A protein surface built from strands and loops poses a mixed chemical problem: a binder must cover exposed aromatic and aliphatic groups without stranding the charges and backbone amides between them. The surface considered here belongs to a DUF3224 domain-containing protein from Planctomycetota, and the binder is a helical miniprotein of 68 residues. All structures are models, and all effects on binding are predicted from those models rather than measured.

Target sequence: MRIQCEGWWQQEFLGKQAMEPLSLDFRDGAISGSGRDVVGPFTMTGMIREGSVAIDKQYVGQHSARYLGQFDGEGSMQGTWHIGTMTGPWMIYLRGKNAAGADVADVRIVGE

Starting binder: MTYKERVEELKKKDPSADKFEKALKELRKRKGGKVLTLSEMDEVLSSVPPENRKEIIDVLFNPGANPN

Structure prediction before any mutation:
Amino acid sequence: MRIQCEGWWQQEFLGKQAMEPLSLDFRDGAISGSGRDVVGPFTMTGMIREGSVAIDKQYVGQHSARYLGQFDGEGSMQGTWHIGTMTGPWMIYLRGKNAAGADVADVRIVGE
Amino acid sequence: MTYKERVEELKKKDPSADKFEKALKELRKRKGGKVLTLSEMDEVLSSVPPENRKEIIDVLFNPGANPN
């Protein structure tokens, strides 16, 4: 199931930076998708297992970041990103907006 | 190397890094800790020559940005 998500990550100097667009597909615990932020376009691949979230975020033609965290079962995931020794928080809401800017329905079925 | 040290080194080489830092600090203050949108960041980066933007972002995000 493909969801247009809302997300951000935080870095000491840059503050909270939006990931927009952020389109994630959830299937049998697997996560895949793509998005864009101030660094550039990226892909995400990973999984949710027993509430634990692990995502490899690959900036196209650049470095990657590892997103580790938890899914709350209610439509959000959060945790810490890691690039070498650098780290900071991230948040992804699975209740993002559709193309017209309206909020999407609750996505609790993602964990099924 | 710390973020502060990386930023200070960048400022020595690129005057637009100082403009970027000031504009970003003002935006963060105005936003009160809220999420910065790509549109808002485009505005901050608009005062930075396009050729300098990649280096500014790379220094801040890429721990291996300057291998010899």

Initially, binder V7, F20, E21, L24 and L60 surround the target's F13, while binder R28 hydrogen-bonds to the backbone of that loop. Binder L36 pairs its backbone with target K16 and A18, binder L38 lies against target E20, R36, D37 and V38, and binder F61 covers target W9, Q11, L14 and V39. Each step makes several substitutions in the incumbent, the best design so far.

The first step combines F20S, L36F and L45Y and is predicted to bind far worse. No reliable pose emerges, so explanations can only be inferred from the old contacts. Serine would remove a ring from beside target F13, while the other substitutions add aromatic bulk at the backbone pairing and near target V38.

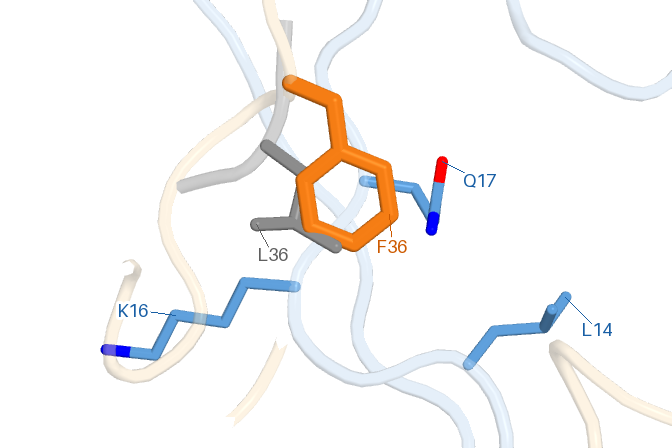
L36F near target L14, K16 and Q17, with the variant laid onto the earlier pose; the old side chain is gray, the new one orange and the target's residues blue. Each close-up shows one of several predicted models, with close polar atoms joined by dashes; some don't hold up in repeat predictions, and the text doesn't count them.

R28P, I57N and P63E together are computed to be strongly unfavorable, again without a dependable pose. Proline cannot supply arginine's hydrogen bonds to the backbone of target E12 and F13, and it tends to disrupt helices. The other two place polar groups where the binder had nonpolar contacts with target V39, I83 and M86.

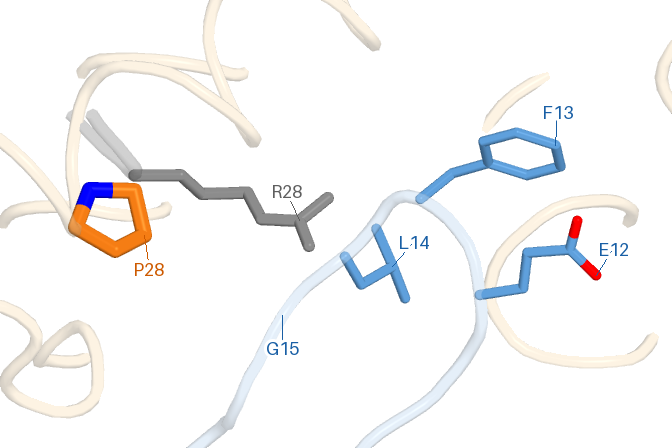
R28P beside target E12, F13, L14 and G15.

With V7W, V35D, L60M and F61I, the design is expected to be a much weaker binder. Its placement is uncertain, but all four original residues lay on nonpolar parts of the target. Aspartate would bring a charge against target W8, and isoleucine may not span the patch that binder F61 covers.

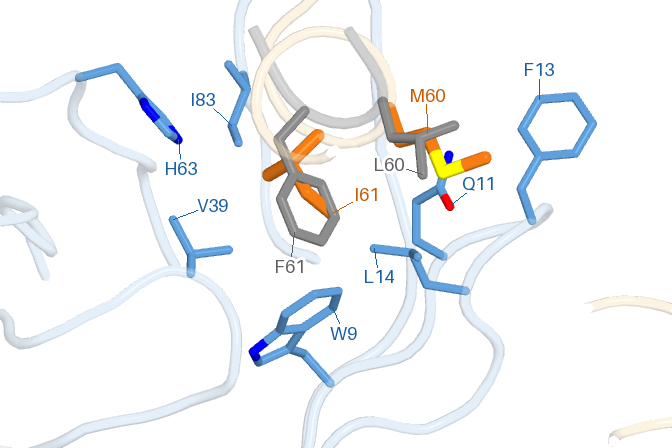
F61I and L60M among target W9, Q11, F13, L14 and V39.

The next step, K4E, V7L, L36I and N52K, is predicted to improve binding. Binder L7 still touches target F13, I36 preserves the backbone pairing, and K52 has no lasting contact. Binder Y3 leaves target Q11 and M86 to hydrogen-bond with E12 and lean on F13, binder F61 reaches target W81, and binder P63 slips off target M86. Fuller coverage of the aromatic residues may outweigh the new proximity of binder E4 to the like-charged target E12, though no single substitution can be credited. All four are carried forward.

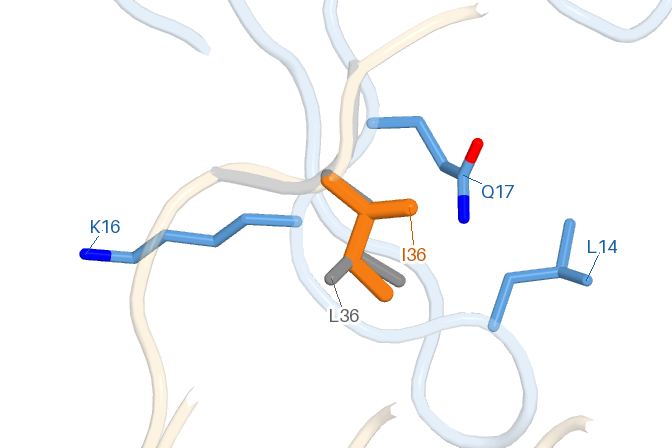
L36I beside target L14, K16 and Q17.

Y3V, F20I, K34Y and L60V are predicted to impair binding severely. Binder V3 still touches target F13 but has no hydroxyl for E12, and neither I20 nor V60 holds its contact with F13. Binder Y34 merely grazes target K16, as lysine did. Three smaller side chains probably leave the target's ring poorly enclosed.

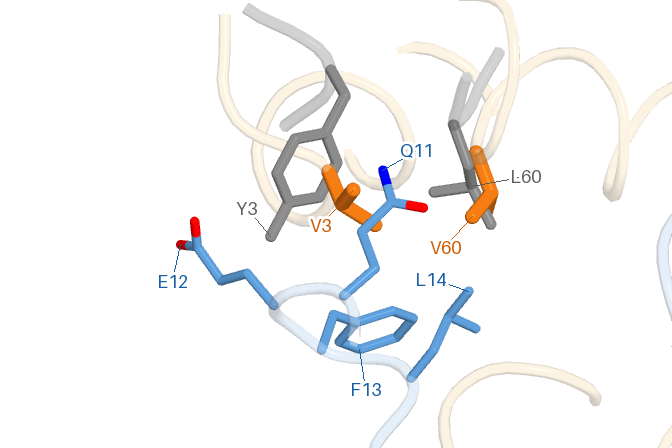
L60V and Y3V near target Q11, E12, F13 and L14.

The variant carrying K34L, V35I and P63G is expected to be a weaker binder. Local changes are modest: binder I35 keeps target W8, K16 and A18, while L34 and G63 only brush the target. Elsewhere, binder L7 and F20 leave target F13 and binder Y3 loses its hydrogen bond, which new contacts from binder L60 and F61 apparently do not offset.

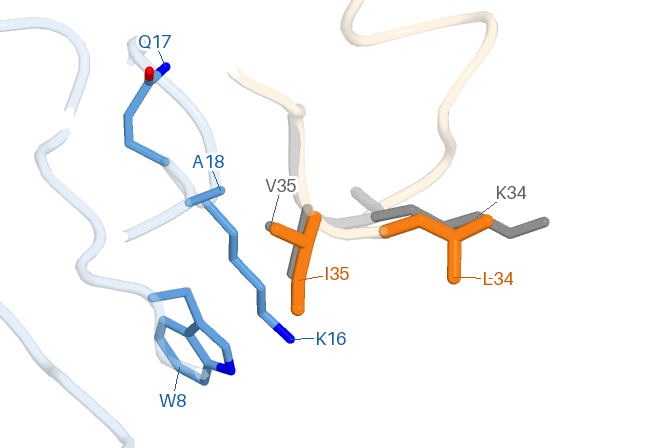
V35I and K34L near target W8, K16, Q17 and A18.

Combining R28F, L45E and L60R is computed to be highly unfavorable. The binder adopts a different pose, with F28 on target M47, R49, S52 and A54, R60 on target M47, and E45 in a salt bridge with target R66. Losing the arginine's hydrogen bonds while placing a charge beside target F13 and L14 plausibly makes the original site untenable.

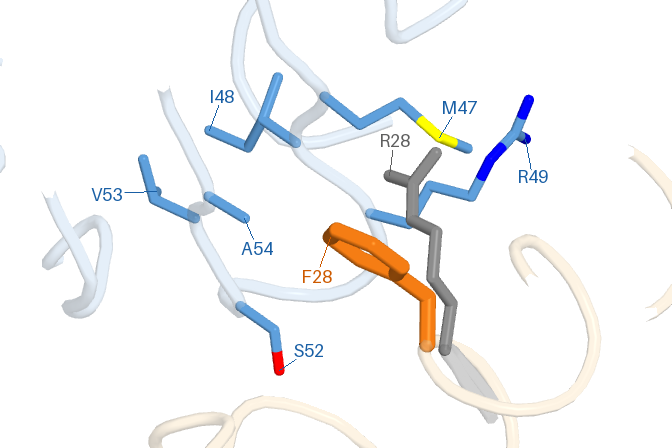
R28F near target M47, R49, S52 and A54, with the old binder laid onto the new pose.

E21D, L24K, I36F and D58R yield a design predicted to bind much worse, with no trustworthy pose. Binder L24 had covered target F13 and L14, where lysine's charge would be costly to bury, and aspartate has less reach toward F13 than glutamate.

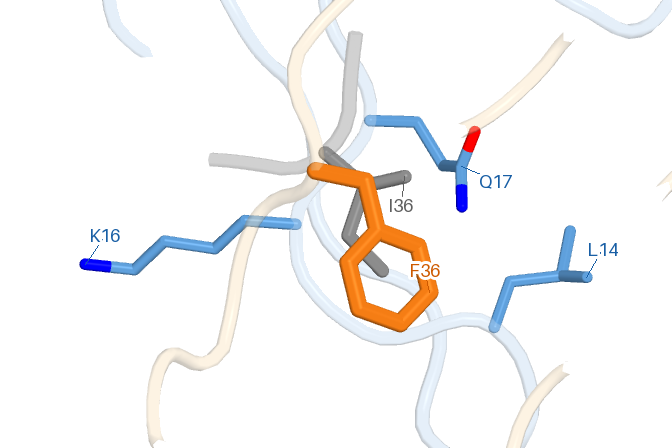
I36F near target L14, K16 and Q17, with the variant laid onto the earlier pose.

A set of E21D, K34A, I36K and L38F is likewise computed to be very unfavorable, and the model cannot place it with confidence. Lysine at binder position 36 would lie near the like-charged target K16, and a rigid ring may not fit the space that binder L38 fills.

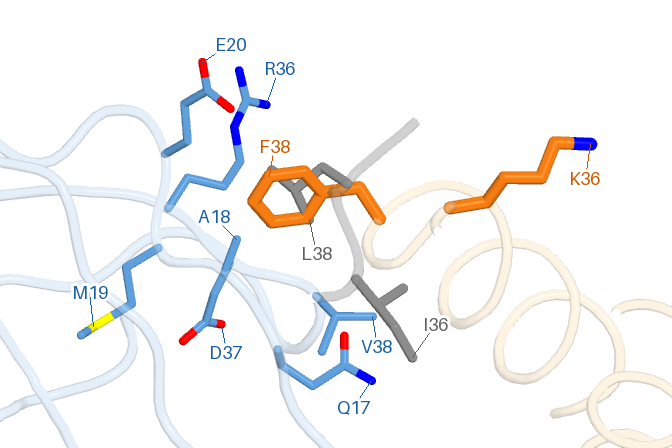
L38F and I36K near target Q17, A18, E20, R36, D37 and V38.

For L24K, I36V, L38K and I57L, the prediction is of greatly impaired binding. No pose is well defined. Two leucines that covered target F13, L14 and V38 have become charged, a plausible cost that cannot be separated from the two conservative substitutions.

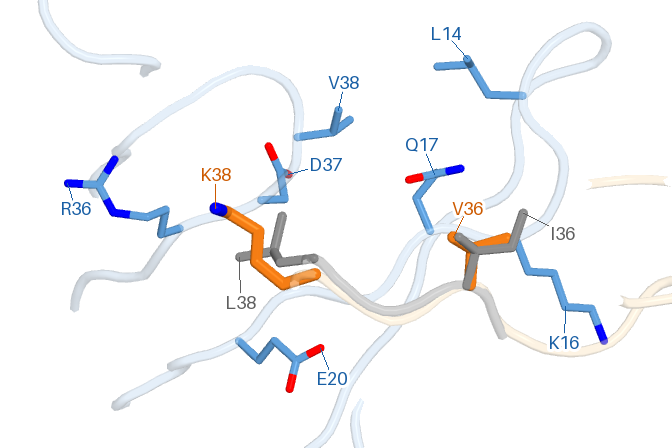
L38K and I36V near target L14, K16, E20, R36 and V38.

D18E, I56Y and G64L are predicted to bind better as a set. None of these binder positions touches the target steadily, before or after, so the contacts do not explain the gain. An effect on the binder's own fold is possible, since glutamate favors helices more than aspartate and leucine restricts a loop more than glycine. This design becomes the incumbent.

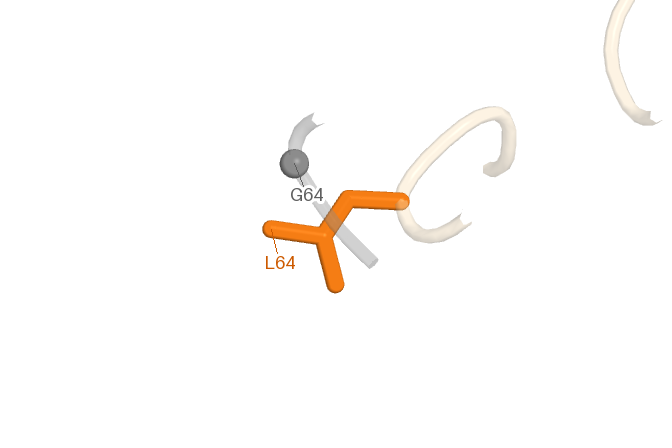
G64L, with the old binder laid onto the new pose and no target residue close enough to be drawn.

Introducing I36F, L38S, D58K and L60V is expected to give a far weaker binder. The pose shifts, although F36 retains the backbone pairing and touches target G15. Binder S38 hydrogen-bonds to target E20 but abandons R36, D37 and V38, while binder Y3, L7 and V60 all lose target F13. The added polar contacts, including a salt bridge from binder R6 to target E12, seem a poor exchange for this packing.

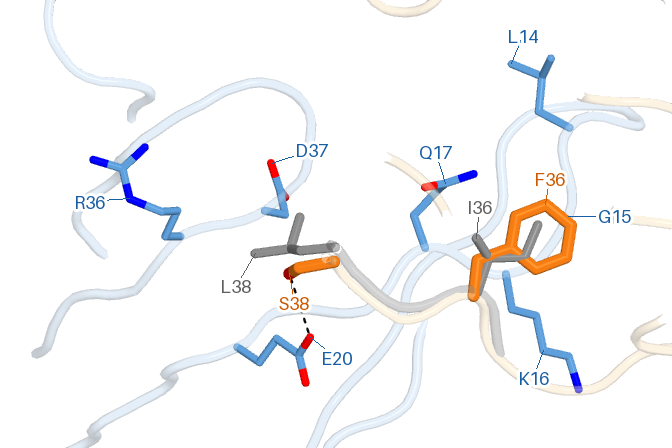
I36F and L38S near target G15, K16, Q17, E20, R36 and D37.

Y3I, R6Y and L38N are computed to be unfavorable. Binder I3 no longer rests on target E12 and F13, and Y6 finds no steady partner. Binder N38 adds a hydrogen bond to the backbone of target E20 but releases R36 and V38, again suggesting that a hydrogen bond does not replace nonpolar coverage.

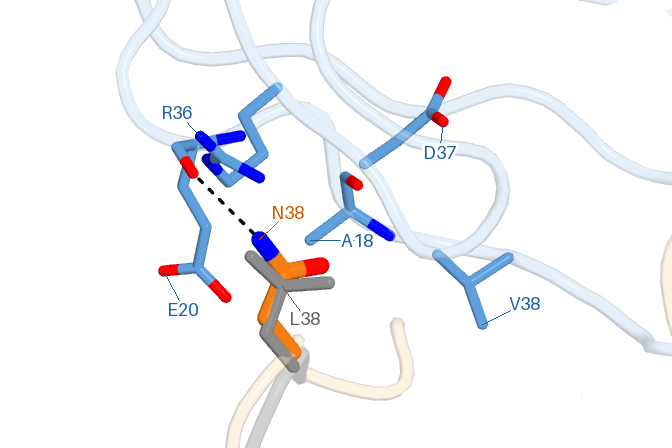
L38N beside target A18, E20, R36, D37 and V38.

The design with E21D, L38K and S47A is predicted to bind substantially worse. Binder K38 keeps target E20 and V38 but loses R36 and D37, and forms no salt bridge. The shorter binder D21 falls away from target F13, as does L7, while A47 stays clear of the interface. Both patches may therefore be weakened.

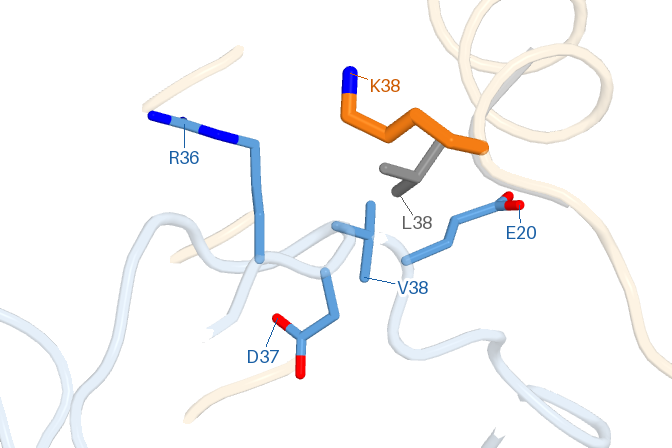
L38K beside target E20, R36, D37 and V38.

V35P, I36F and I57L are predicted to impair binding markedly. The backbone pairing survives, but binder P35 loses target A18 and binder L57 loses target V39. Binder F20 and E21 also withdraw from target F13, suggesting that changes along the strand can unseat the neighboring helix despite new contacts from binder G33 and F61.

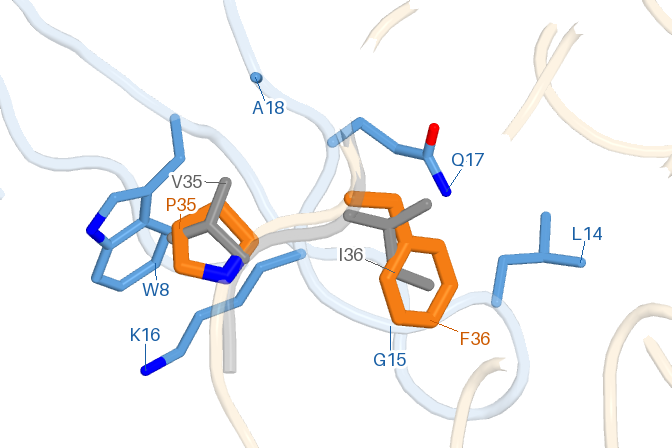
I36F and V35P near target W8, G15, K16, Q17 and A18.

With E9A, E26K and L38K, the result is expected to be a far weaker binder. Binder positions 9 and 26 make no steady contact in either form. K38 now lies against the like-charged target R36 and loses E20, D37 and V38, while binder L60 leaves target L14. The lysine is the likeliest cause, given the predicted decline whenever this leucine is replaced, although it is never changed alone.

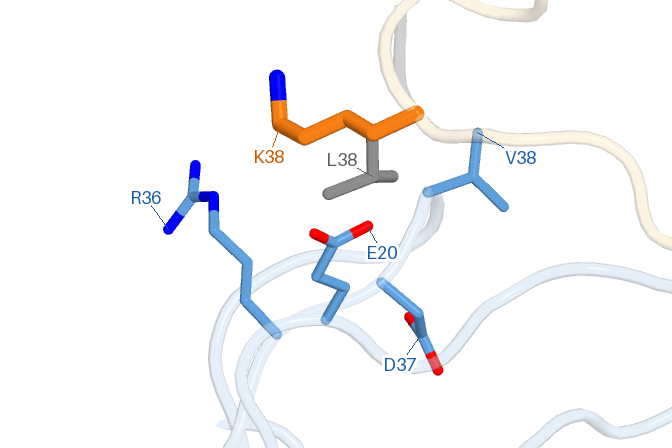
L38K near target E20, R36, D37 and V38.

The best design overall carries K4E, V7L, D18E, L36I, N52K, I56Y and G64L. It has a confidently modelled interface and is predicted to bind far better than the starting binder.

Final binder: MTYEERLEELKKKDPSAEKFEKALKELRKRKGGKVITLSEMDEVLSSVPPEKRKEYIDVLFNPLANPN

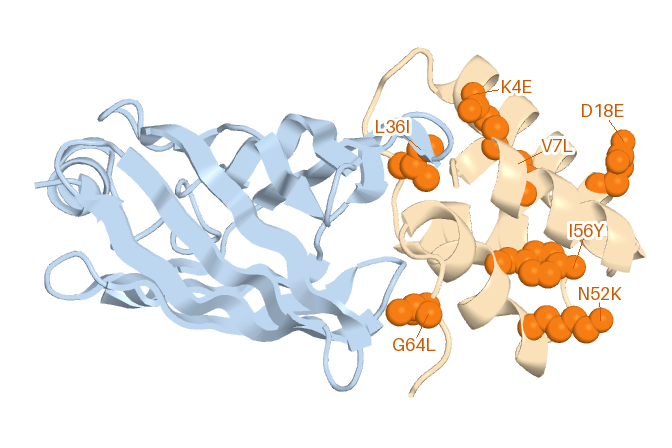
The final complex, with the target pale blue, the binder pale orange and the side chains that differ from the start as orange spheres.

The predictions favor a binder that encloses target F13 and L14, using aromatic residues at binder positions 3 and 20, leucines at 7, 24 and 60, the reach of glutamate at 21, and arginine at 28 to bond with the loop's backbone. Along the target strand, they favor valine at binder position 35 and isoleucine or leucine at 36, whose backbone pairs with target K16 and A18. Binder position 38 appears to need leucine despite its charged neighbors, probably because it covers target V38 and the nonpolar portions of E20 and R36. Binder M41, I57 and F61 extend the coverage across target V38, V39, W9 and W81.

Since substitutions come in groups, each preference remains an inference. On that basis, the changes to avoid are shorter side chains around target F13, new charges on nonpolar contacts, aromatic bulk at binder position 36, and hydrogen bonds gained at the expense of packing at binder position 38.